# Design review: a minibinder against an Actinomycetospora polyketide cyclase

The target was a polyketide cyclase from Actinomycetospora. Its binding site combined a hydrophobic, largely helical surface with a rim of positively charged side chains.

Target sequence: MPTVTRTVSTPAPLDVVRSYLRDFGNAPEWDAGTVTCEPVDPTTPVAVGKQWTNVSEFRGKRTTLTYTLEADEPTRLRIVGRNKTVTSEDEMTFTGADGGGTTVSYTATFTFHGLAKAATPFMVPALKGLADDAERSLGDALQKLPTS

Starting binder, 88 residues: DELEEELQGLADLLYIVFVVDAKFKPVSDRELLVEAENKDGEIADYDFELSKDGDDYTGKISSDVKNPDPDKFALILFKAFVEWRKSQ

In silico complex, binder last:
């Protein structure tokens, strides 16, 4: 199971950062690979069990996953994306800094299913590249959050 | 049906790794034909045959070698097909 970890920091307060990221509908703003990420039911509030249809693009090819918010804690979020080919388990943890601001650790673990499992070790360089791009875009987005 | 869905998932990952569109034609439970088209429209054909030697599988690959790297591409196909045969 390939795992990638990204760490970014922002002057924004922890609760502002968490509130922004817990709404996965914001993903197109902070994840460079995400084209759209729309709630399955737009009338419900963000809570454990909420789902989004995420359309991502890599090298011109689009992939769709259904993401479910599975943990929604003061310093920890867990969101899991699934389709028939892959499961992406995303965990975010938030740490406050002494001078104010927030550090986010974002860990994604990928499980490939069926025949696609055979490609798993060959996916590692591509997943690291995606993570590098996403780390940069996540950092940029979090820098824009209010520092109130 | 189930095999077709499995092969589509593999084709999606092969696109990510090699930037090729792979199409599969299972000929038998031991032979798979693969057509891979790269971004320039060049087509490579692979004929992937499995044989069982005792408890182990071995495979032969014949191809009109072009892009992508035929050794890496063939290794992924071999591993996928062996795993599929073991799960049957």
């Amino acid at each position: 199971m390939p795992t990638v970890t990204r760490t970014v920091s922002t002057p924004a307060p922890l609760d502002v950062v968490r509130s922004y990221l817990r709404d996965f509908g914001n993903a197109p703003e902070w994840d460079a690979g995400t084209v759209t990420c729309e709630p399955v039911d737009p009338t419900t509030p963000v809570a454990v069990g909420k789902q989004w249809t995420n359309v991502s693009e890599f090298r011109g090819k689009r992939t769709t996953l259904t993401y479910t918010l599975e943990a929604d804690e003061p310093t920890r979020l867990r969101i899991v994306g699934r389709n028939k080919t892959v499961t992406s388990e995303d965990e975010m943890t938030f740490t406050g800094a002494d001078g104010g601001g927030t550090t986010v650790s974002y860990t994604a673990t990928f499980t490939f299913h069926g025949l696609a499992k055979a490609a798993t070790p060959f996916m590692v360089p591509a997943l690291k590249g995606l993570a590098d791009d996403a780390e940069r875009s996540l950092g940029d987005a979090l820098q824009k959050l209010p520092t109130s | 049906d189930e095999l077709e869905e499995e092969l589509q998932g593999l084709a999606d990952l092969l696109y990510i790794v090699f930037v090729v569109d792979a199409k599969f034609k299972p000929v038998s439970d031991r032979e798979l034909l693969v057509e891979a088209e790269n971004k320039d429209g060049e087509i490579a054909d692979y004929d992937f045959e499995l044989s069982k030697d005792g408890d182990d599988y071995t495979g032969k690959i014949s191809s009109d070698v072009k892009n992508p790297d035929p050794d890496k591409f063939a290794l992924i196909l071999f591993k996928a097909f062996v795993e599929w045969r073991k799960s049957q």

The hydrophobic surface included target Phe58, Phe112, Leu115, Ala116, Ala118, Ala119, Phe122 and Met123, while Arg59, Lys61 and Lys84 formed the rim. The binder's first helix made most of the contacts, supported by its second.

All structures and binding outcomes here came from computational prediction, and none was measured in a laboratory. Each round applied swaps to the running best, initially the starting binder, and was judged against it.

## Round 1

The binder received aspartate in place of Glu5, which had a salt bridge to target Lys84, and phenylalanine in place of Leu7, which rested on target Leu115. Predicted binding was about the same, so neither swap was kept. Both new residues retained those partners, suggesting some tolerance here, although binder Glu6 lost contact with target Gly114.

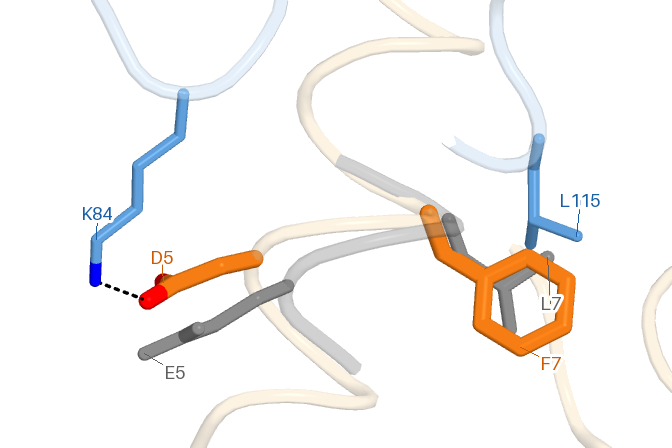
Aspartate and phenylalanine (orange) in place of Glu5 and Leu7 (gray), with target Lys84 and Leu115 (blue). Throughout, dashed lines are the polar contacts of just the one model drawn; a bond that most other predictions lack is treated as absent in the text.

## Round 2

Aspartate in place of Glu5 returned, now with phenylalanine in place of Glu6, which had touched target Gly114 and Leu115 and hydrogen-bonded to the latter's backbone. The pair was predicted to bind worse and was dropped. No reliable pose emerged. Since Asp5 had appeared tolerated, the likelier cause was phenylalanine, whose side chain cannot make that hydrogen bond.

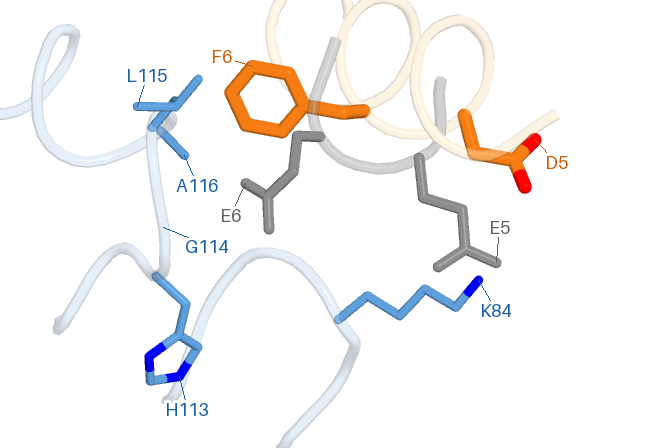
Binder Phe6 and Asp5, with target Lys84, Gly114 and Leu115.

## Round 3

This round put lysine in place of Tyr15, aspartate in place of Leu75 and threonine in place of Ile76. Tyr15 had lain against target Arg59 and Lys61, hydrogen-bonding to the Arg59 backbone. Leu75 had grazed target Phe122, and Ile76 had covered target Ala118, Ala119 and Phe122.

The variant was predicted to bind far worse and could not be placed with confidence. Charge repulsion at the rim and lost hydrophobic cover were both plausible causes.

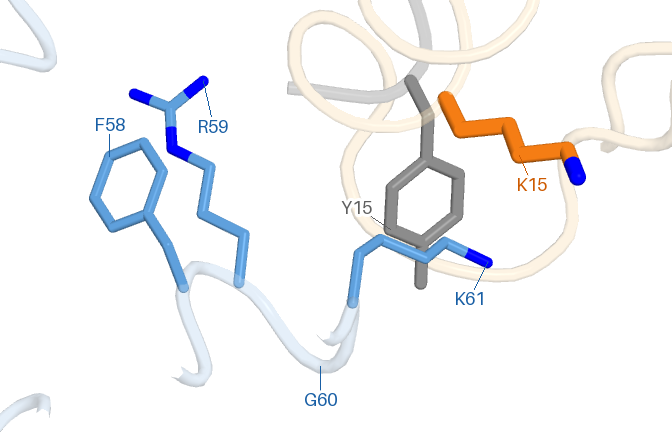
Lysine in place of Tyr15, with target Arg59 and Lys61.

## Round 4

Tryptophan went in place of both Tyr15, the partner of target Arg59 and Lys61, and Ala80, which had touched target Leu115. Predicted binding was far worse, leaving no dependable contacts to inspect. Either bulky ring may have crowded the interface.

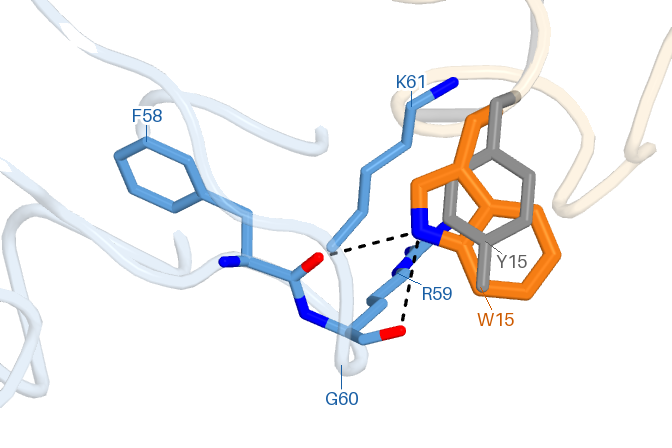
Tryptophan in place of Tyr15, with target Phe58, Arg59 and Lys61.

## Round 5

The only swap was lysine in place of Leu10, which had sat against target Leu115 and Ala116. This design was predicted to bind far worse. Its pose was uncertain, but burying a charge against nonpolar residues was the probable cost.

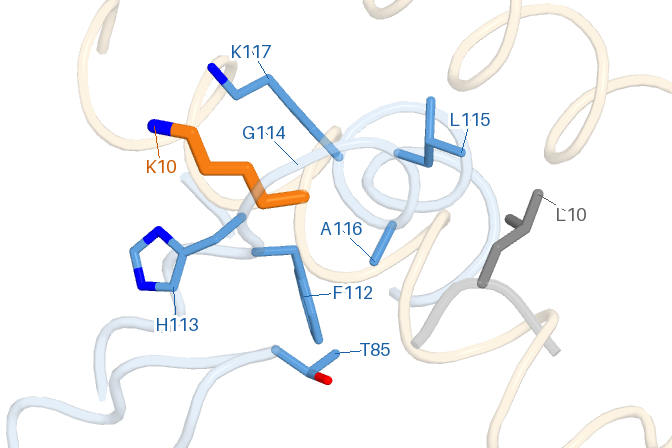
Lysine in place of Leu10, overlaid on the earlier pose, with target Leu115 and Ala116.

## Round 6

Serine went in place of both Glu6 and Leu13, and glycine in place of Ala80. Leu13 had nestled among target Phe112, Ala116, Ala119 and Met123, while the other two had contacted target Leu115. The design was predicted to bind worse, with no clear placement. Smaller side chains may have left gaps, and serine and glycine also tend to destabilize helices.

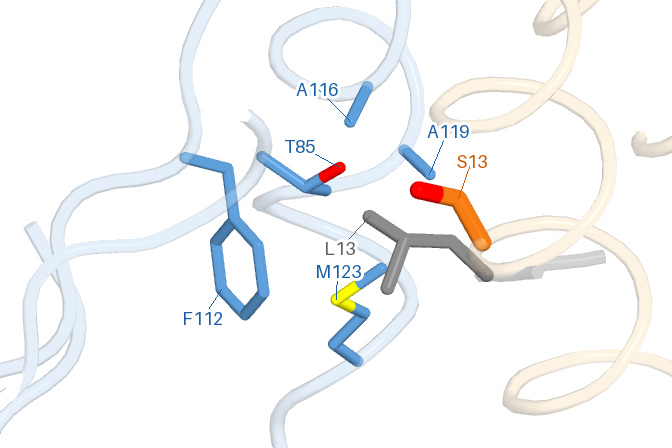
Serine in place of Leu13, with target Phe112, Ala116, Ala119 and Met123.

## Round 7

The first helix took threonine in place of Asp12, isoleucine in place of Tyr15 and methionine in place of Ile16. Asp12 had formed a salt bridge with target Lys61, which binder Tyr15 also touched. Ile16 had contacted target Phe58 and Met123, its backbone hydrogen-bonding to target Arg59.

Together they were predicted to bind far worse, and the pose was unresolved. Losing the salt bridge or the aromatic ring could have mattered, but no single swap could be blamed.

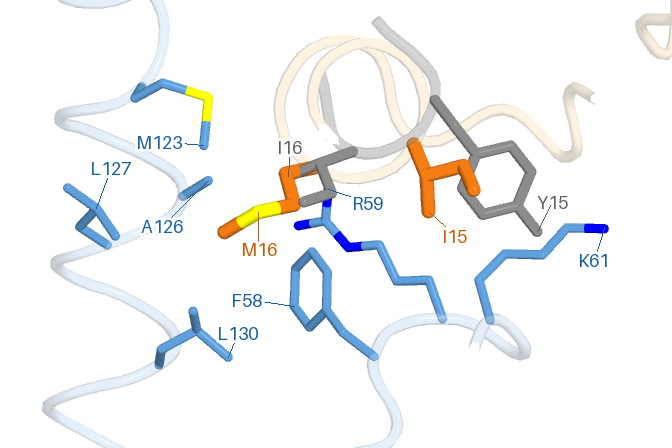
Binder Met16 and Ile15, with target Phe58, Arg59, Lys61 and Met123.

## Round 8

Glutamate in place of Leu13 was tried alone, in the hollow lined by target Phe112 and Met123. It was predicted to bind worse. No trustworthy pose resulted, though this nonpolar hollow probably offered a carboxylate little compensation for shedding water.

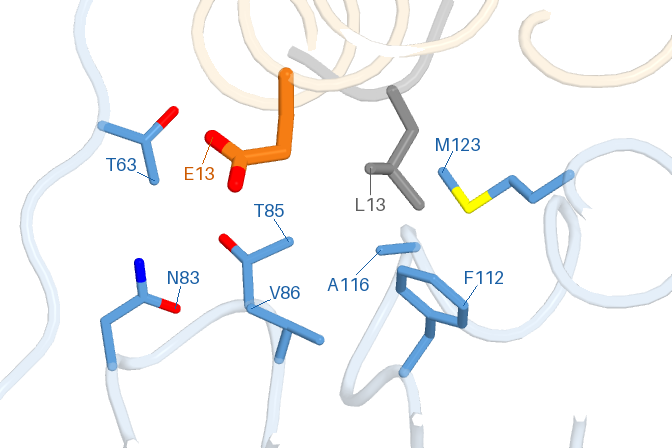
Glutamate in place of Leu13, with target Thr85, Phe112 and Met123.

## Round 9

The swaps were phenylalanine in place of Leu13, glutamate in place of Ile16 and aspartate in place of Glu83. The first two positions had shared target Met123, while Glu83, on the second helix, had no lasting contact. The result was predicted to bind far worse and lacked a credible pose. An oversized ring or a charge beside target Phe58 could have been responsible.

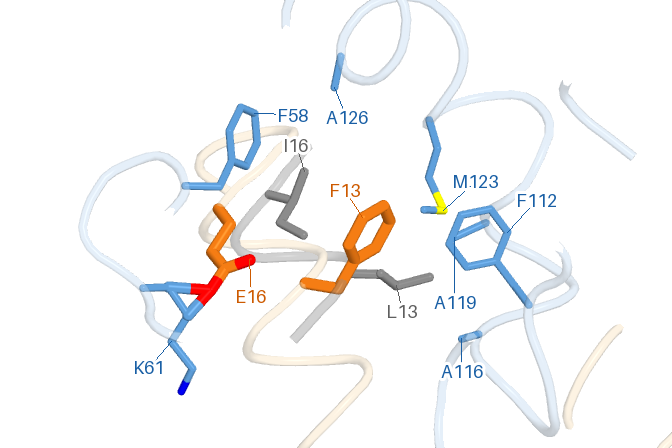
Binder Phe13 and Glu16, with target Phe58, Phe112 and Met123.

## Round 10

Lysine in place of Glu6 came with tyrosine in place of Leu13 and asparagine in place of Ile76. The old residues had met target Leu115, Met123 and Phe122, respectively, among others. Binding was predicted to be far worse. Without a settled pose, polar groups entering the hydrophobic surface remained just one possible explanation.

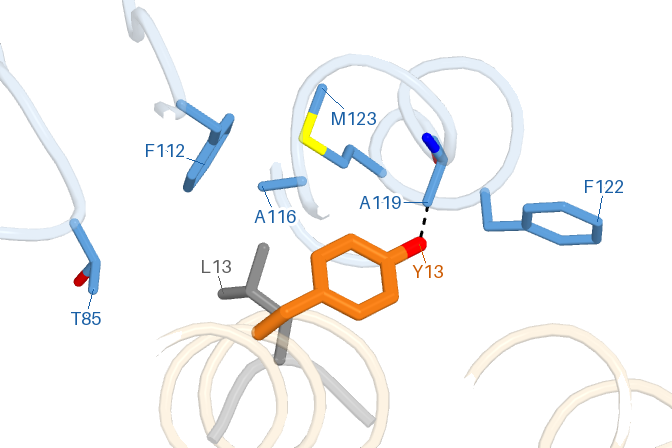
Tyrosine in place of Leu13, with target Phe112, Phe122 and Met123.

## Round 11

The binder took glycine in place of Glu6, alanine in place of Leu10 and valine in place of Lys79. The first two had leaned on target Leu115, and Lys79 had only brushed target Ala118. This combination was predicted to bind far worse, with its placement in doubt. Thinner packing around target Leu115 may have contributed, consistent with round 5.

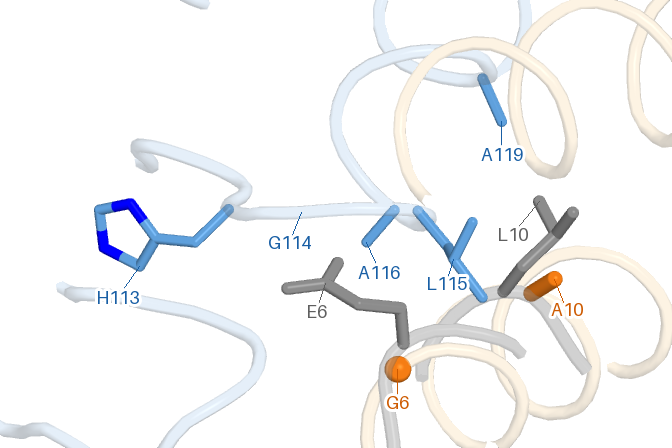
Binder Gly6 and Ala10, with target Gly114, Leu115 and Ala116.

## Round 12

Isoleucine went in place of Val19, a loop residue just within reach of target Arg59. The variant was predicted to bind about equally well, and the starting binder remained the running best. Ile19 did settle against Arg59, but the extra nonpolar contact apparently added little.

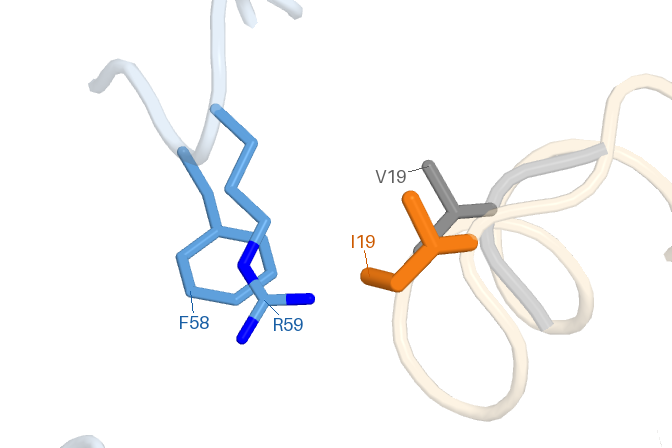
Isoleucine in place of Val19, with target Phe58 and Arg59.

## Round 13

This round combined glutamate in place of Asp12, tryptophan in place of Ile16 and lysine in place of Ile76, whose target partners had included Lys61, Phe58 and Phe122, respectively. It was predicted to bind worse and gave no reliable pose. Glutamate preserved the charge, so bulk at position 16 or charge at 76 seemed the likelier cause.

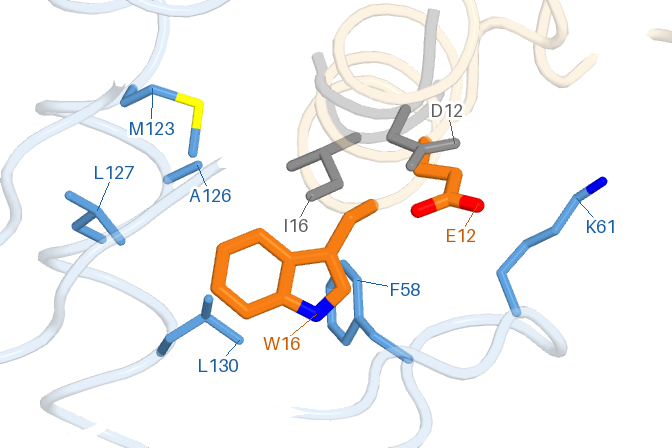
Binder Trp16 and Glu12, with target Phe58, Lys61 and Met123.

## Round 14

Glutamate went in place of Val17, arginine in place of Ala80 and isoleucine in place of Glu83. Val17 had touched target Phe122 and Met123, Ala80 had met target Leu115, and Glu83 had no regular partner. The design was predicted to bind worse. Its contacts were uncertain, but either new charge may have suited the hydrophobic surface poorly.

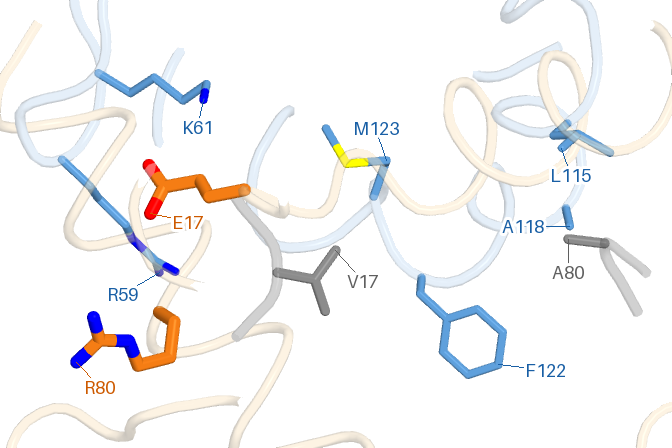
Binder Glu17 and Arg80, overlaid on the earlier pose, with target Leu115, Phe122 and Met123.

## Round 15

Aspartate went in place of Glu6, which had hydrogen-bonded to the target Leu115 backbone, and glutamate in place of Asp21, a strand residue without a stable contact. The pair was predicted to bind better and became the running best.

Asp6 still touched Leu115 but traded the hydrogen bond for a salt bridge with target Lys84, while Glu21 just reached target Lys61. Binder Leu10 added contacts with target Ala118 and Ala119, and binder Leu13 with target Thr85. Charge pairing or closer seating may have helped, though neither swap was tested alone.

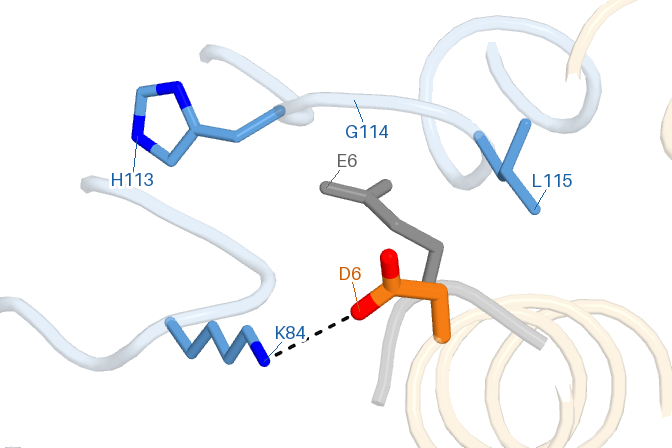
Aspartate in place of Glu6, with target Lys84 and Leu115.

## Round 16

Lysine went in place of Pro26, a first-strand residue with no persistent target contact. The variant was predicted to bind better and was carried forward. Lys26 had no steady partner either, so contacts did not explain the gain. Removing proline, which lacks a backbone amide hydrogen, may have favored the strand.

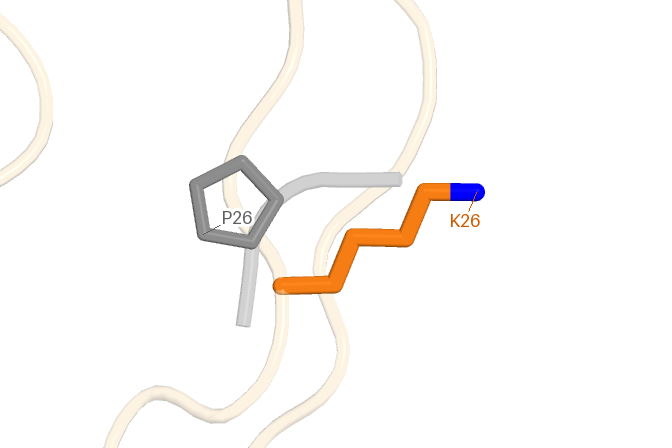
Lysine in place of Pro26, with no target residue near enough to draw.

## Round 17

The running best received glutamate in place of Asp6, methionine in place of Ile16 and glutamate in place of Val19. Asp6 had engaged target Lys84 and Leu115, Ile16 had touched target Phe58 and Met123, and Val19 by now rested on target Arg59. This design was predicted to bind better, and all three swaps were kept.

Glu6 gave up the salt bridge and recovered its hydrogen bond to Leu115. Met16 kept both hydrophobic partners and regained the starting binder's backbone hydrogen bond to Arg59, while Glu19 added a salt bridge to that arginine. Fuller engagement of Arg59 was a plausible reason, though the swaps were not separated. Methionine's presence here suggested that round 7 had suffered from its other swaps.

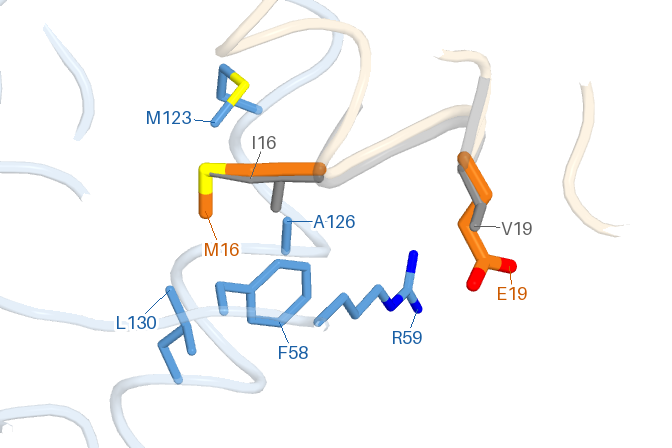
Binder Met16 and Glu19, with target Phe58, Arg59 and Met123.

## The resulting design

Round 17 gave the overall best, which had a confidently modelled interface and was predicted to bind far better than the start. It differed by Met16, Glu19, Glu21 and Lys26, with Glu21 now forming a salt bridge to target Lys61.

Final sequence: DELEEELQGLADLLYMVFEVEAKFKKVSDRELLVEAENKDGEIADYDFELSKDGDDYTGKISSDVKNPDPDKFALILFKAFVEWRKSQ

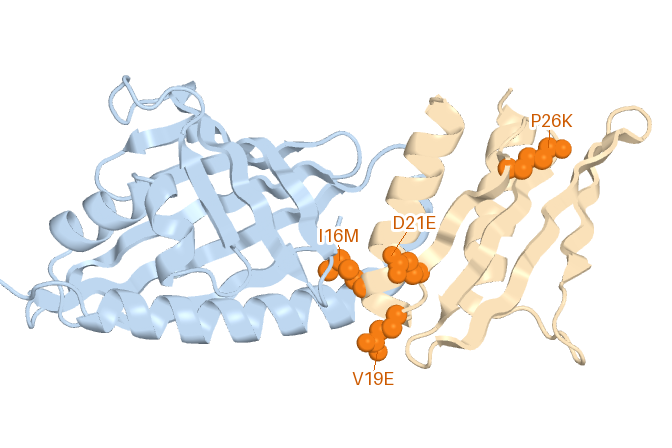
The final complex, with the target pale blue, the binder pale orange and side chains changed from the start as orange spheres.

## What this target wants from a binder

The predictions favored a nonpolar face on the binder's first helix: leucines at 10 and 13, methionine or isoleucine at 16, and valine at 17. The leucines had the clearest support, since charging either one alone worsened predicted binding. From the second helix, Ile76 covered target Phe122 and Trp84 met target Leu115.

Around that face, the favored design paired acids with the target's basic rim: binder Glu5 with Lys84, Asp12 and Glu21 with Lys61, and Glu19 with Arg59. Binder Glu6 and Tyr15 hydrogen-bonded to the target backbone, and away from the interface lysine was preferred to proline at 26.

The predictions argued most directly against charge within the hydrophobic face. On the weaker evidence of combined swaps, they also discouraged shrinking binder Leu10 or Leu13, aromatic rings at 6, 13 or 16, polar residues at 76, bulk at 80, and replacing Tyr15.